User: What is the target, and where is its site?

Expert: It is the cytochrome c oxidase copper chaperone of Dendrobium catenatum, or possibly one domain of it. The site spans helices bearing both charged and hydrophobic side chains, along with two loop segments.

User: Here is the target sequence: MPGTPAISQTALTTEPDSNPKPKKNICCACPETRKLRDECIIEHGESACTKWIEAHKQCLRAEGFNVL

The binder starts as this nanobody: QVQLQESGGGLVQAGGSLRLSCAASGTTFRIIEMGWYRQAPGKEREFVAAILRGGVTAYADSVKGRFTISRDNAKNTVYLQMNSLKPEDTAVYYCAVESLRGRRKGYYDYWGQGTQVTVSS

Structure prediction before any mutation:
């Protein structure tokens, strides 16, 4: 499997402005759906926000994360 | 400010199991997302597993089916059950958390100091 080469260092402790790893950190993926999920959860609580939670899951899957 | 304490690492034979814990303390805001990362000597830190808002879990392909992440919200603690361990799983394992009030720019706000997992053949 030809991996993305390049970045073999611990990029995440005090993150500089460097590029994300080939598989983006899950925290950094899908910022739009993440924001919608978070705003809904803050305002209405987690159980009221299934729509946005599912939207974020679908975006993460599209980014290649193995999301359950 | 949040303090993270990893525990549960150690030396184990291939095929064995370990359970890592990451306990968060120091603040009362909810810990909503927590992830496990690992770094072997000379290699980049890599994603292992995460538990997200809404109970969503995610895993790296290399650990899928062998590792299970779970959370106890009453204790602000996340667990990583590691089964069927292989020498390739040898690394320092770090937990990281994002809080609702931390930096919200796609960086984890807090990282633990790490716990060593060594899997011998």

What is the evidence based on?

Expert: All structures and outcomes are computed predictions, and none is a measurement. Numbering is sequential along each chain and follows no antibody scheme. Each trial is compared with the working design, the best so far.

User: Trial 1 makes A58S and G106Y. What happens?

Expert: Computed binding goes down sharply. Binder Ala58 originally rests against target Val67, while binder Gly106 grazes the site. The variant has no reliable pose, so neither the added polarity nor the added bulk can be singled out.

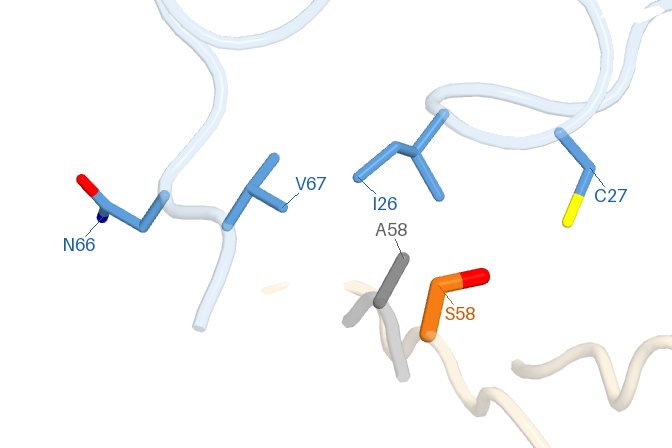
A58S is shown near target Ile26 and Val67, with the old side chain gray, the new one orange and target residues blue. In every panel, a dashed line is a polar contact in that particular model; only those that persist from model to model count as bonds in the text.

User: What about R53L, V56I, E98R and R104Y in trial 2?

Expert: They are predicted to improve binding, and become the working design. In a shifted pose, binder Leu53 keeps the arginine's packing against target Arg37, Asp38 and Ile41. It loses a salt bridge to Asp38, but removes a positive charge beside Arg37 and gains a backbone hydrogen bond to it.

Binder Ile56 reaches target Ile53 and His56 as well as Lys57. Binder Arg98 trades a salt bridge with target Arg34 for packing and a hydrogen bond at target Cys27, while position 104 makes no lasting contact either way. Better hydrophobic coverage may help, though no substitution is isolated.

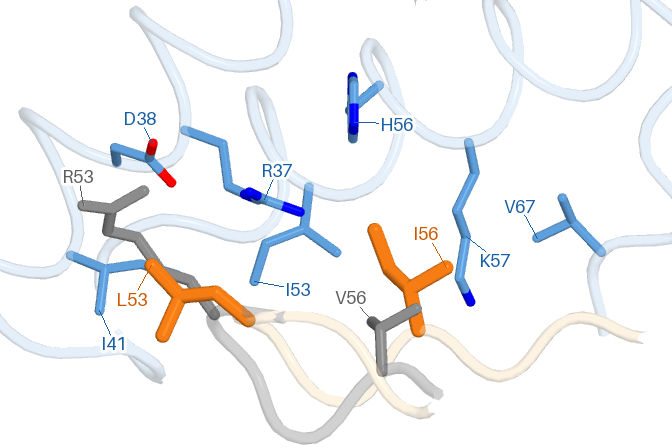
R53L and V56I are shown with target Arg37, Asp38, Ile41, Ile53 and Lys57.

User: Trial 3 tries I56F, Y59F and Y107A.

Expert: The result is a large predicted loss. The pose moves, and binder Phe56 leaves target Ile53 and His56 for Val67 and Leu68. Binder Phe59 loses the backbone pairing with target Asn66, and binder Ala107 cannot supply the tyrosine's hydrogen bond to target Asp38.

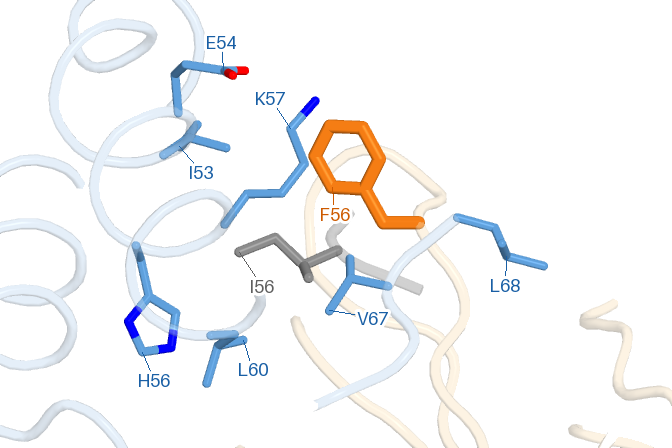
I56F is shown among target Ile53, His56, Lys57, Val67 and Leu68.

User: And trial 4, with E33D, G54W, T57Y and A58T?

Expert: The modelled interface deteriorates badly, leaving no dependable pose. Beforehand, binder Gly54 lies close to target Ile41, Glu46 and Ile53, and binder Thr57 pairs its backbone with target Leu68. Large rings might crowd this stretch, but the cause is unresolved.

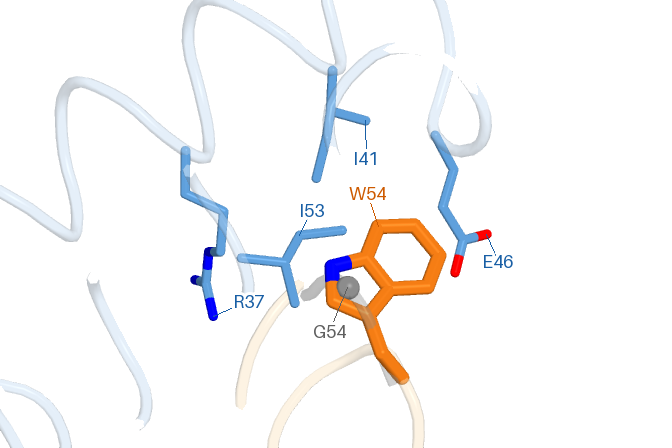
G54W is shown beside target Ile41, Glu46 and Ile53.

User: Trial 5 brings G55S, K105G and G106D.

Expert: Computed binding goes up, and all three are carried forward. Binder Gly55 only brushes target Glu46, whereas serine hydrogen-bonds to it. A hydroxyl suits that carboxylate and plausibly contributes, though the accompanying substitutions, which make no stable contact, could affect the shape of CDR3.

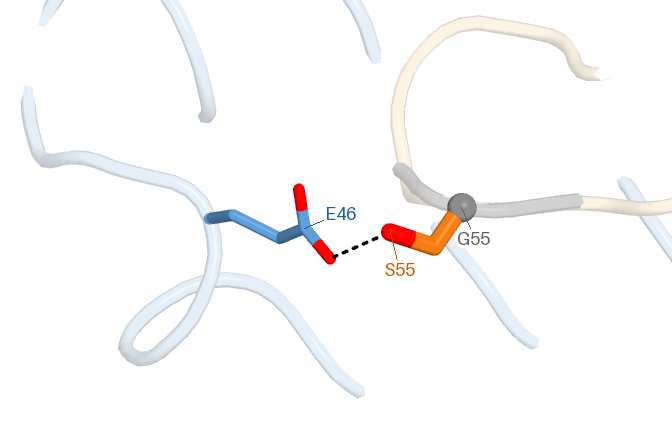
G55S is shown with target Glu46.

User: How do E33D and Y107D fare in trial 6?

Expert: This variant is predicted to bind more tightly and becomes the working design. Binder Asp33 retains the salt bridge to target Arg37, so it is tolerated here despite trial 4. Binder position 107 switches its hydrogen bond from target Asp38 to Asn25. As the pose shifts, binder Arg98 forms a salt bridge with target Asp38, perhaps offsetting its new proximity to Arg37.

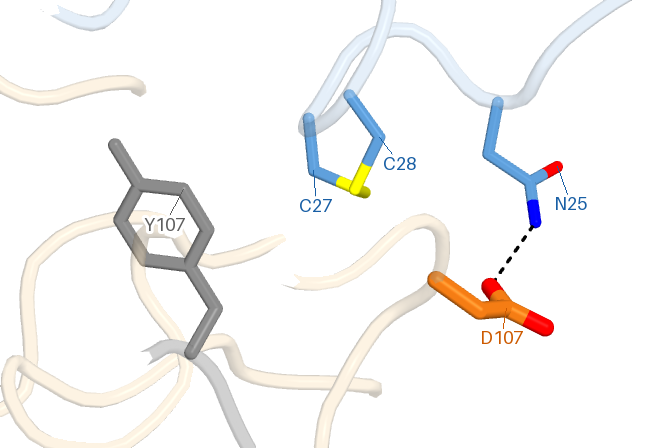
Y107D is shown near target Asn25, Cys27 and Cys28, with the old binder laid onto the new pose.

User: Trial 7 combines F29D, R30I, S55G and A58V.

Expert: They are predicted to impair binding severely. Binder Val58 adds packing against target Ile26, but binder Gly55 gives up the bond to target Glu46, and binder Tyr59 loses its backbone pairing with target Asn66. Those losses may outweigh the packing. Neither new CDR1 residue engages the target steadily.

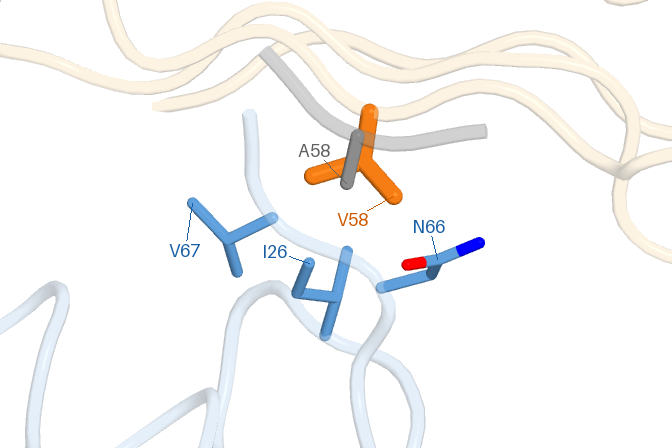
A58V is shown with target Ile26, Asn66 and Val67.

User: What does L53M do alone in trial 8?

Expert: Computed binding goes down. Methionine keeps the backbone hydrogen bond to target Arg37, but its packing moves from Arg37 to Ile42, with Asp38 and Ile41 retained. Compact, branched leucine may fit this helix face better than a longer, flexible chain.

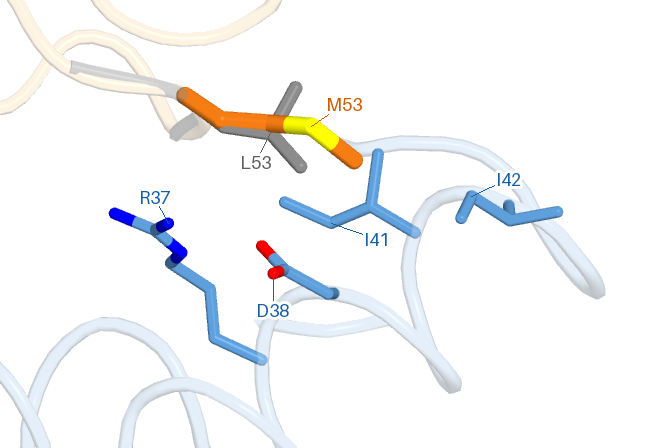
L53M is shown against target Arg37, Asp38, Ile41 and Ile42.

User: Trial 9 makes R30M, D33F and I56Q.

Expert: The predicted loss is large, and the variant cannot be placed with confidence. Phenylalanine cannot replace binder Asp33's salt bridge to target Arg37, and glutamine puts a polar group where binder Ile56 meets target Ile53. Either could matter, while binder Arg30 has only glancing contacts to lose.

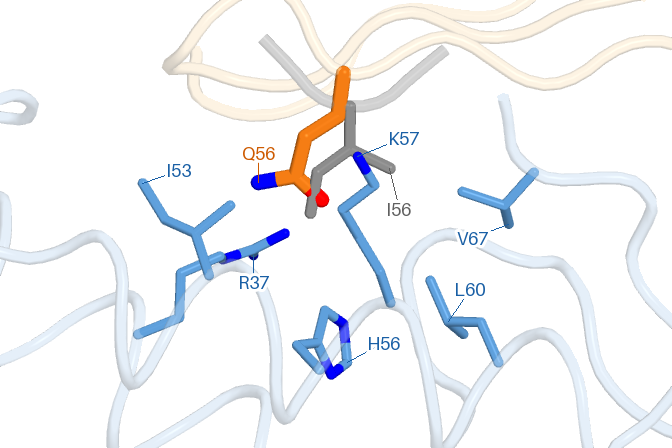
I56Q is shown near target Ile53, His56 and Lys57, with the variant laid onto the earlier pose.

User: And I32L in trial 10?

Expert: It gives a predicted gain and joins the working design. Both isoleucine and leucine only skim target Asp38, so the contacts do not explain the difference.

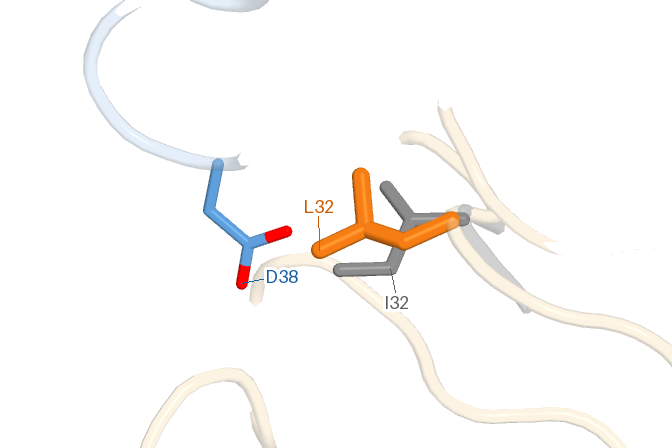
I32L is shown beside target Asp38.

User: Trial 11 pairs G54D with I56H.

Expert: Computed binding falls steeply, and no trustworthy pose emerges. Aspartate would bring a negative charge near target Glu46, and histidine replaces an aliphatic chain lying against target Ile53, His56 and Lys57. Repulsion and poorer packing are both possible.

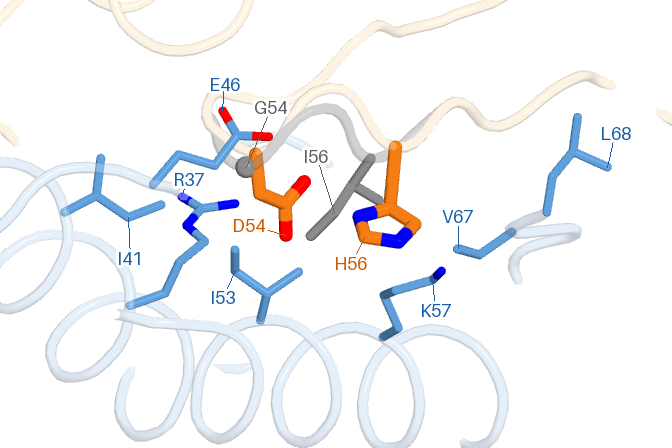
I56H and G54D are shown near target Glu46, Ile53 and Lys57, with the variant laid onto the earlier pose.

User: What follows from A58H, Y59D, D106Y and Y108M in trial 12?

Expert: The modelled interface deteriorates greatly. In the working design, binder Ala58 and Tyr59 lie along target Asn66 to Leu68, binder Tyr108 covers target Asn25 and Cys27, and binder Asp106 is peripheral. Contacts with both target loops may suffer, but the variant's pose is too uncertain to tell.

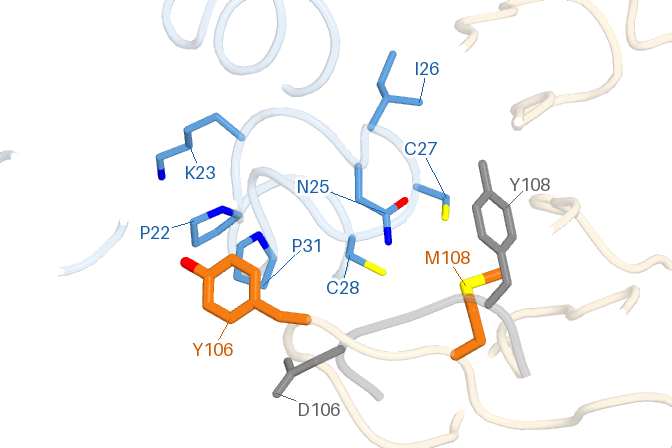
Y108M and D106Y are shown with target Asn25, Ile26, Cys27 and Cys28.

User: Trial 13 tries I56E and R98L.

Expert: The variant is predicted to bind far more weakly. Binder Glu56 gains a salt bridge to target Arg37 but loses packing against His56. Binder Leu98 still touches target Cys27 but cannot pair with Asp38. Binder Phe47 also parts from target Ile26, so the new ion pair apparently cannot cover the losses.

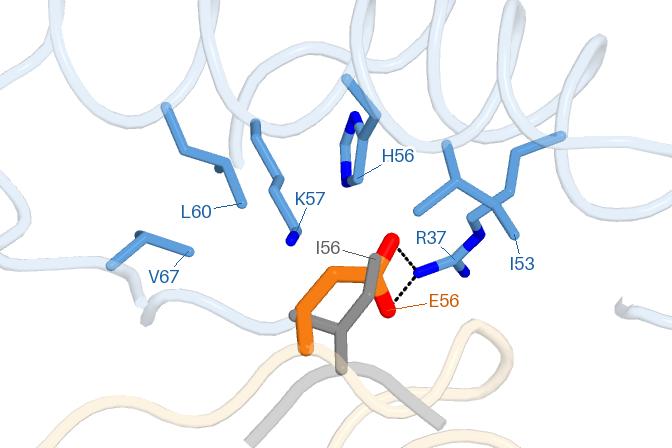
I56E is shown among target Arg37, Ile53, His56 and Lys57.

User: How about D33Q, L53F and T57D in trial 14?

Expert: Computed binding drops a long way. Binder Phe53 spreads across more of the helix, and binder Asp57 keeps the backbone pairing with target Leu68. However, neutral binder Gln33 loses the salt bridge to target Arg37, and binder Ala58 leaves target Val67. As in trial 9, the missing acid is a plausible cause.

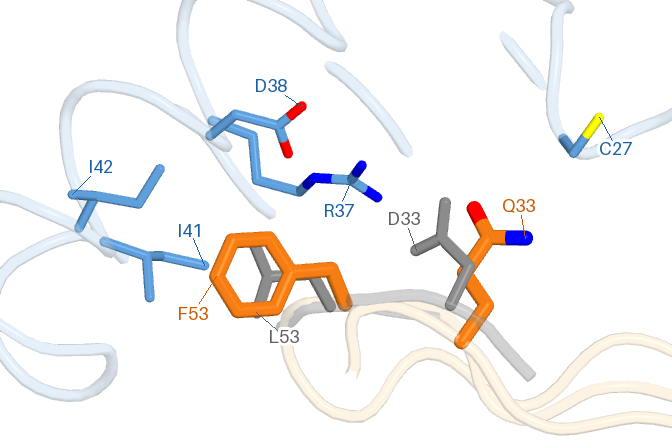
L53F and D33Q are shown with target Cys27, Arg37, Asp38 and Ile41.

User: Trial 15 is I56T by itself.

Expert: It is predicted to impair binding. Threonine keeps contact with target Lys57 and picks up Val67, but loses Ile53 and His56, and several contacts elsewhere disappear. This suggests the patch prefers isoleucine's longer, nonpolar branch.

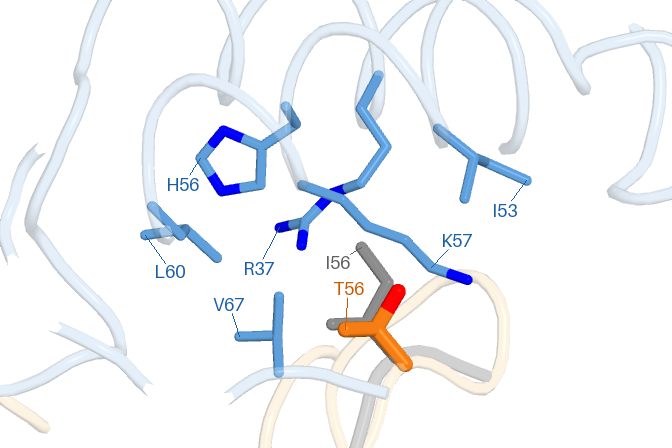
I56T is shown near target Ile53, His56, Lys57 and Val67.

User: Trial 16 makes G54E, S55A, Y59R and R103L.

Expert: A large predicted loss follows, with a shifted pose. Binder Glu54 sits near the like-charged target Glu46, to which binder Ala55 offers no hydrogen bond. Binder Arg59 loses the backbone pairing with target Asn66. Binder Leu103 preserves the arginine's contacts with target Arg34, Asp38 and Ile42, which points tentatively to the CDR2 substitutions.

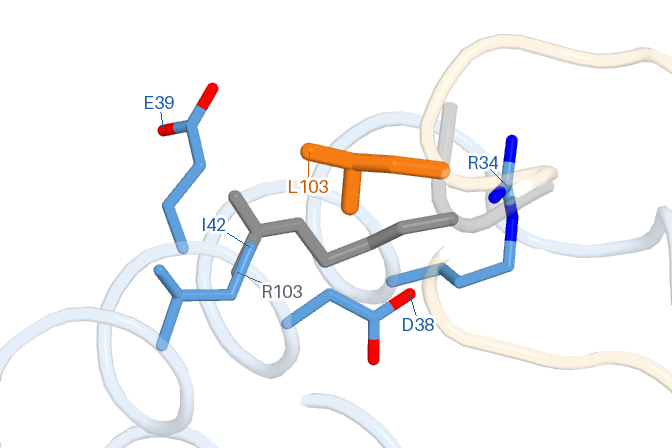
R103L is shown near target Arg34, Asp38 and Ile42, with the old binder laid onto the new pose.

User: What do R98E and G105K do in trial 17?

Expert: Computed binding goes down markedly, although both restore starting residues. Binder Glu98 regains its salt bridge to target Arg34 but forfeits the arginine's contacts with Asp38 and Cys27. Binder Lys105 loses the backbone hydrogen bond that glycine by now makes to target Arg34. A residue's value seems to depend on its current surroundings.

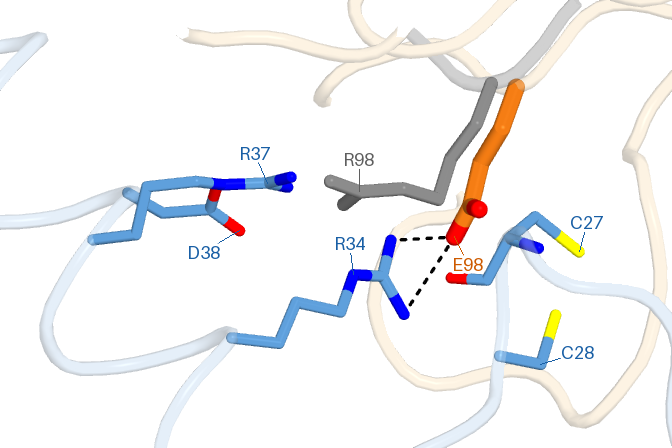
R98E is shown with target Cys27, Arg34, Arg37 and Asp38.

User: Trial 18 combines L32R, S55G and Y59E.

Expert: This variant is predicted to bind much more weakly. Binder Glu59 keeps the tyrosine's contacts with target Asn66 and Leu68, and binder Arg32 finds no steady partner. Binder Gly55 again lacks the bond to target Glu46, and binder Arg98 loses its salt bridge to target Asp38. Both losses may contribute.

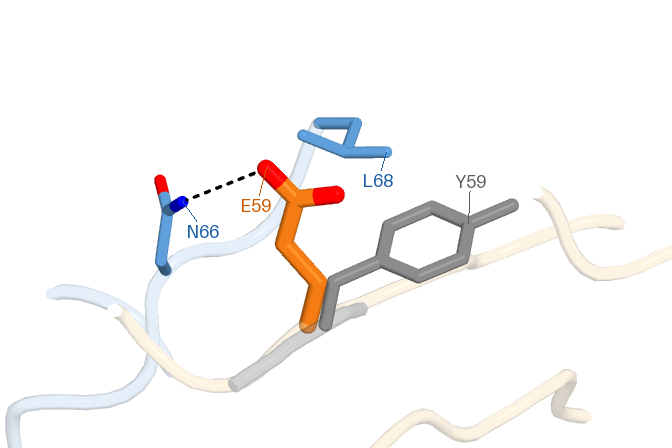
Y59E is shown beside target Asn66 and Leu68.

User: Which design is best overall?

Expert: The working design from trial 10 is best, with a confidently modelled interface and far better predicted binding than the start. It carries I32L, E33D, R53L, G55S, V56I, E98R, R104Y, K105G, G106D and Y107D.

Its sequence is: QVQLQESGGGLVQAGGSLRLSCAASGTTFRILDMGWYRQAPGKEREFVAAILLGSITAYADSVKGRFTISRDNAKNTVYLQMNSLKPEDTAVYYCAVRSLRGRYGDDYDYWGQGTQVTVSS

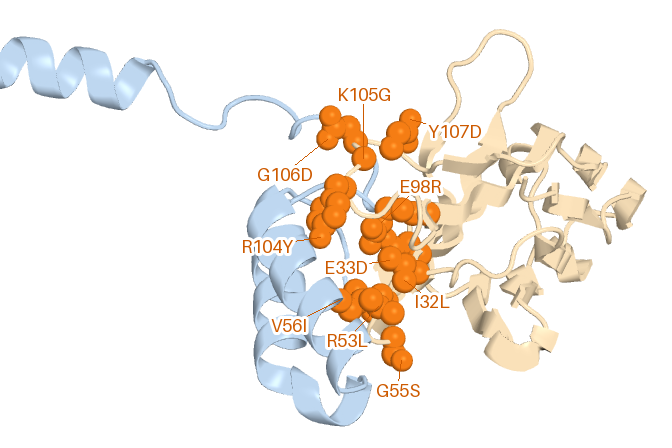
The whole final complex is shown with the target pale blue, the binder pale orange and side chains that differ from the start as orange spheres.

User: What does this target want from a binder?

Expert: The predictions favor branched aliphatic side chains against the helices: binder Leu53 on target Asp38 and Ile41, and binder Ile56 on target Ile53, His56 and Lys57. Single substitutions support both, along with an unexplained preference for binder Leu32.

The polar preferences are less certain because they come from grouped substitutions. The predictions favor an acid at binder position 33 for target Arg37, serine at 55 for target Glu46, arginine at 98 for target Asp38 and Cys27, and aspartate at 107 for target Asn25. They also favor keeping binder Thr57, Ala58 and Tyr59 aligned with the target's tail, where backbone hydrogen bonds form.

Variants are predicted to bind more weakly when they neutralize binder position 33, put bulk or an acid at 54, remove the hydroxyl at 55, make 56 polar or aromatic, enlarge 58, or replace Tyr59 or Arg98, so those are the changes to avoid.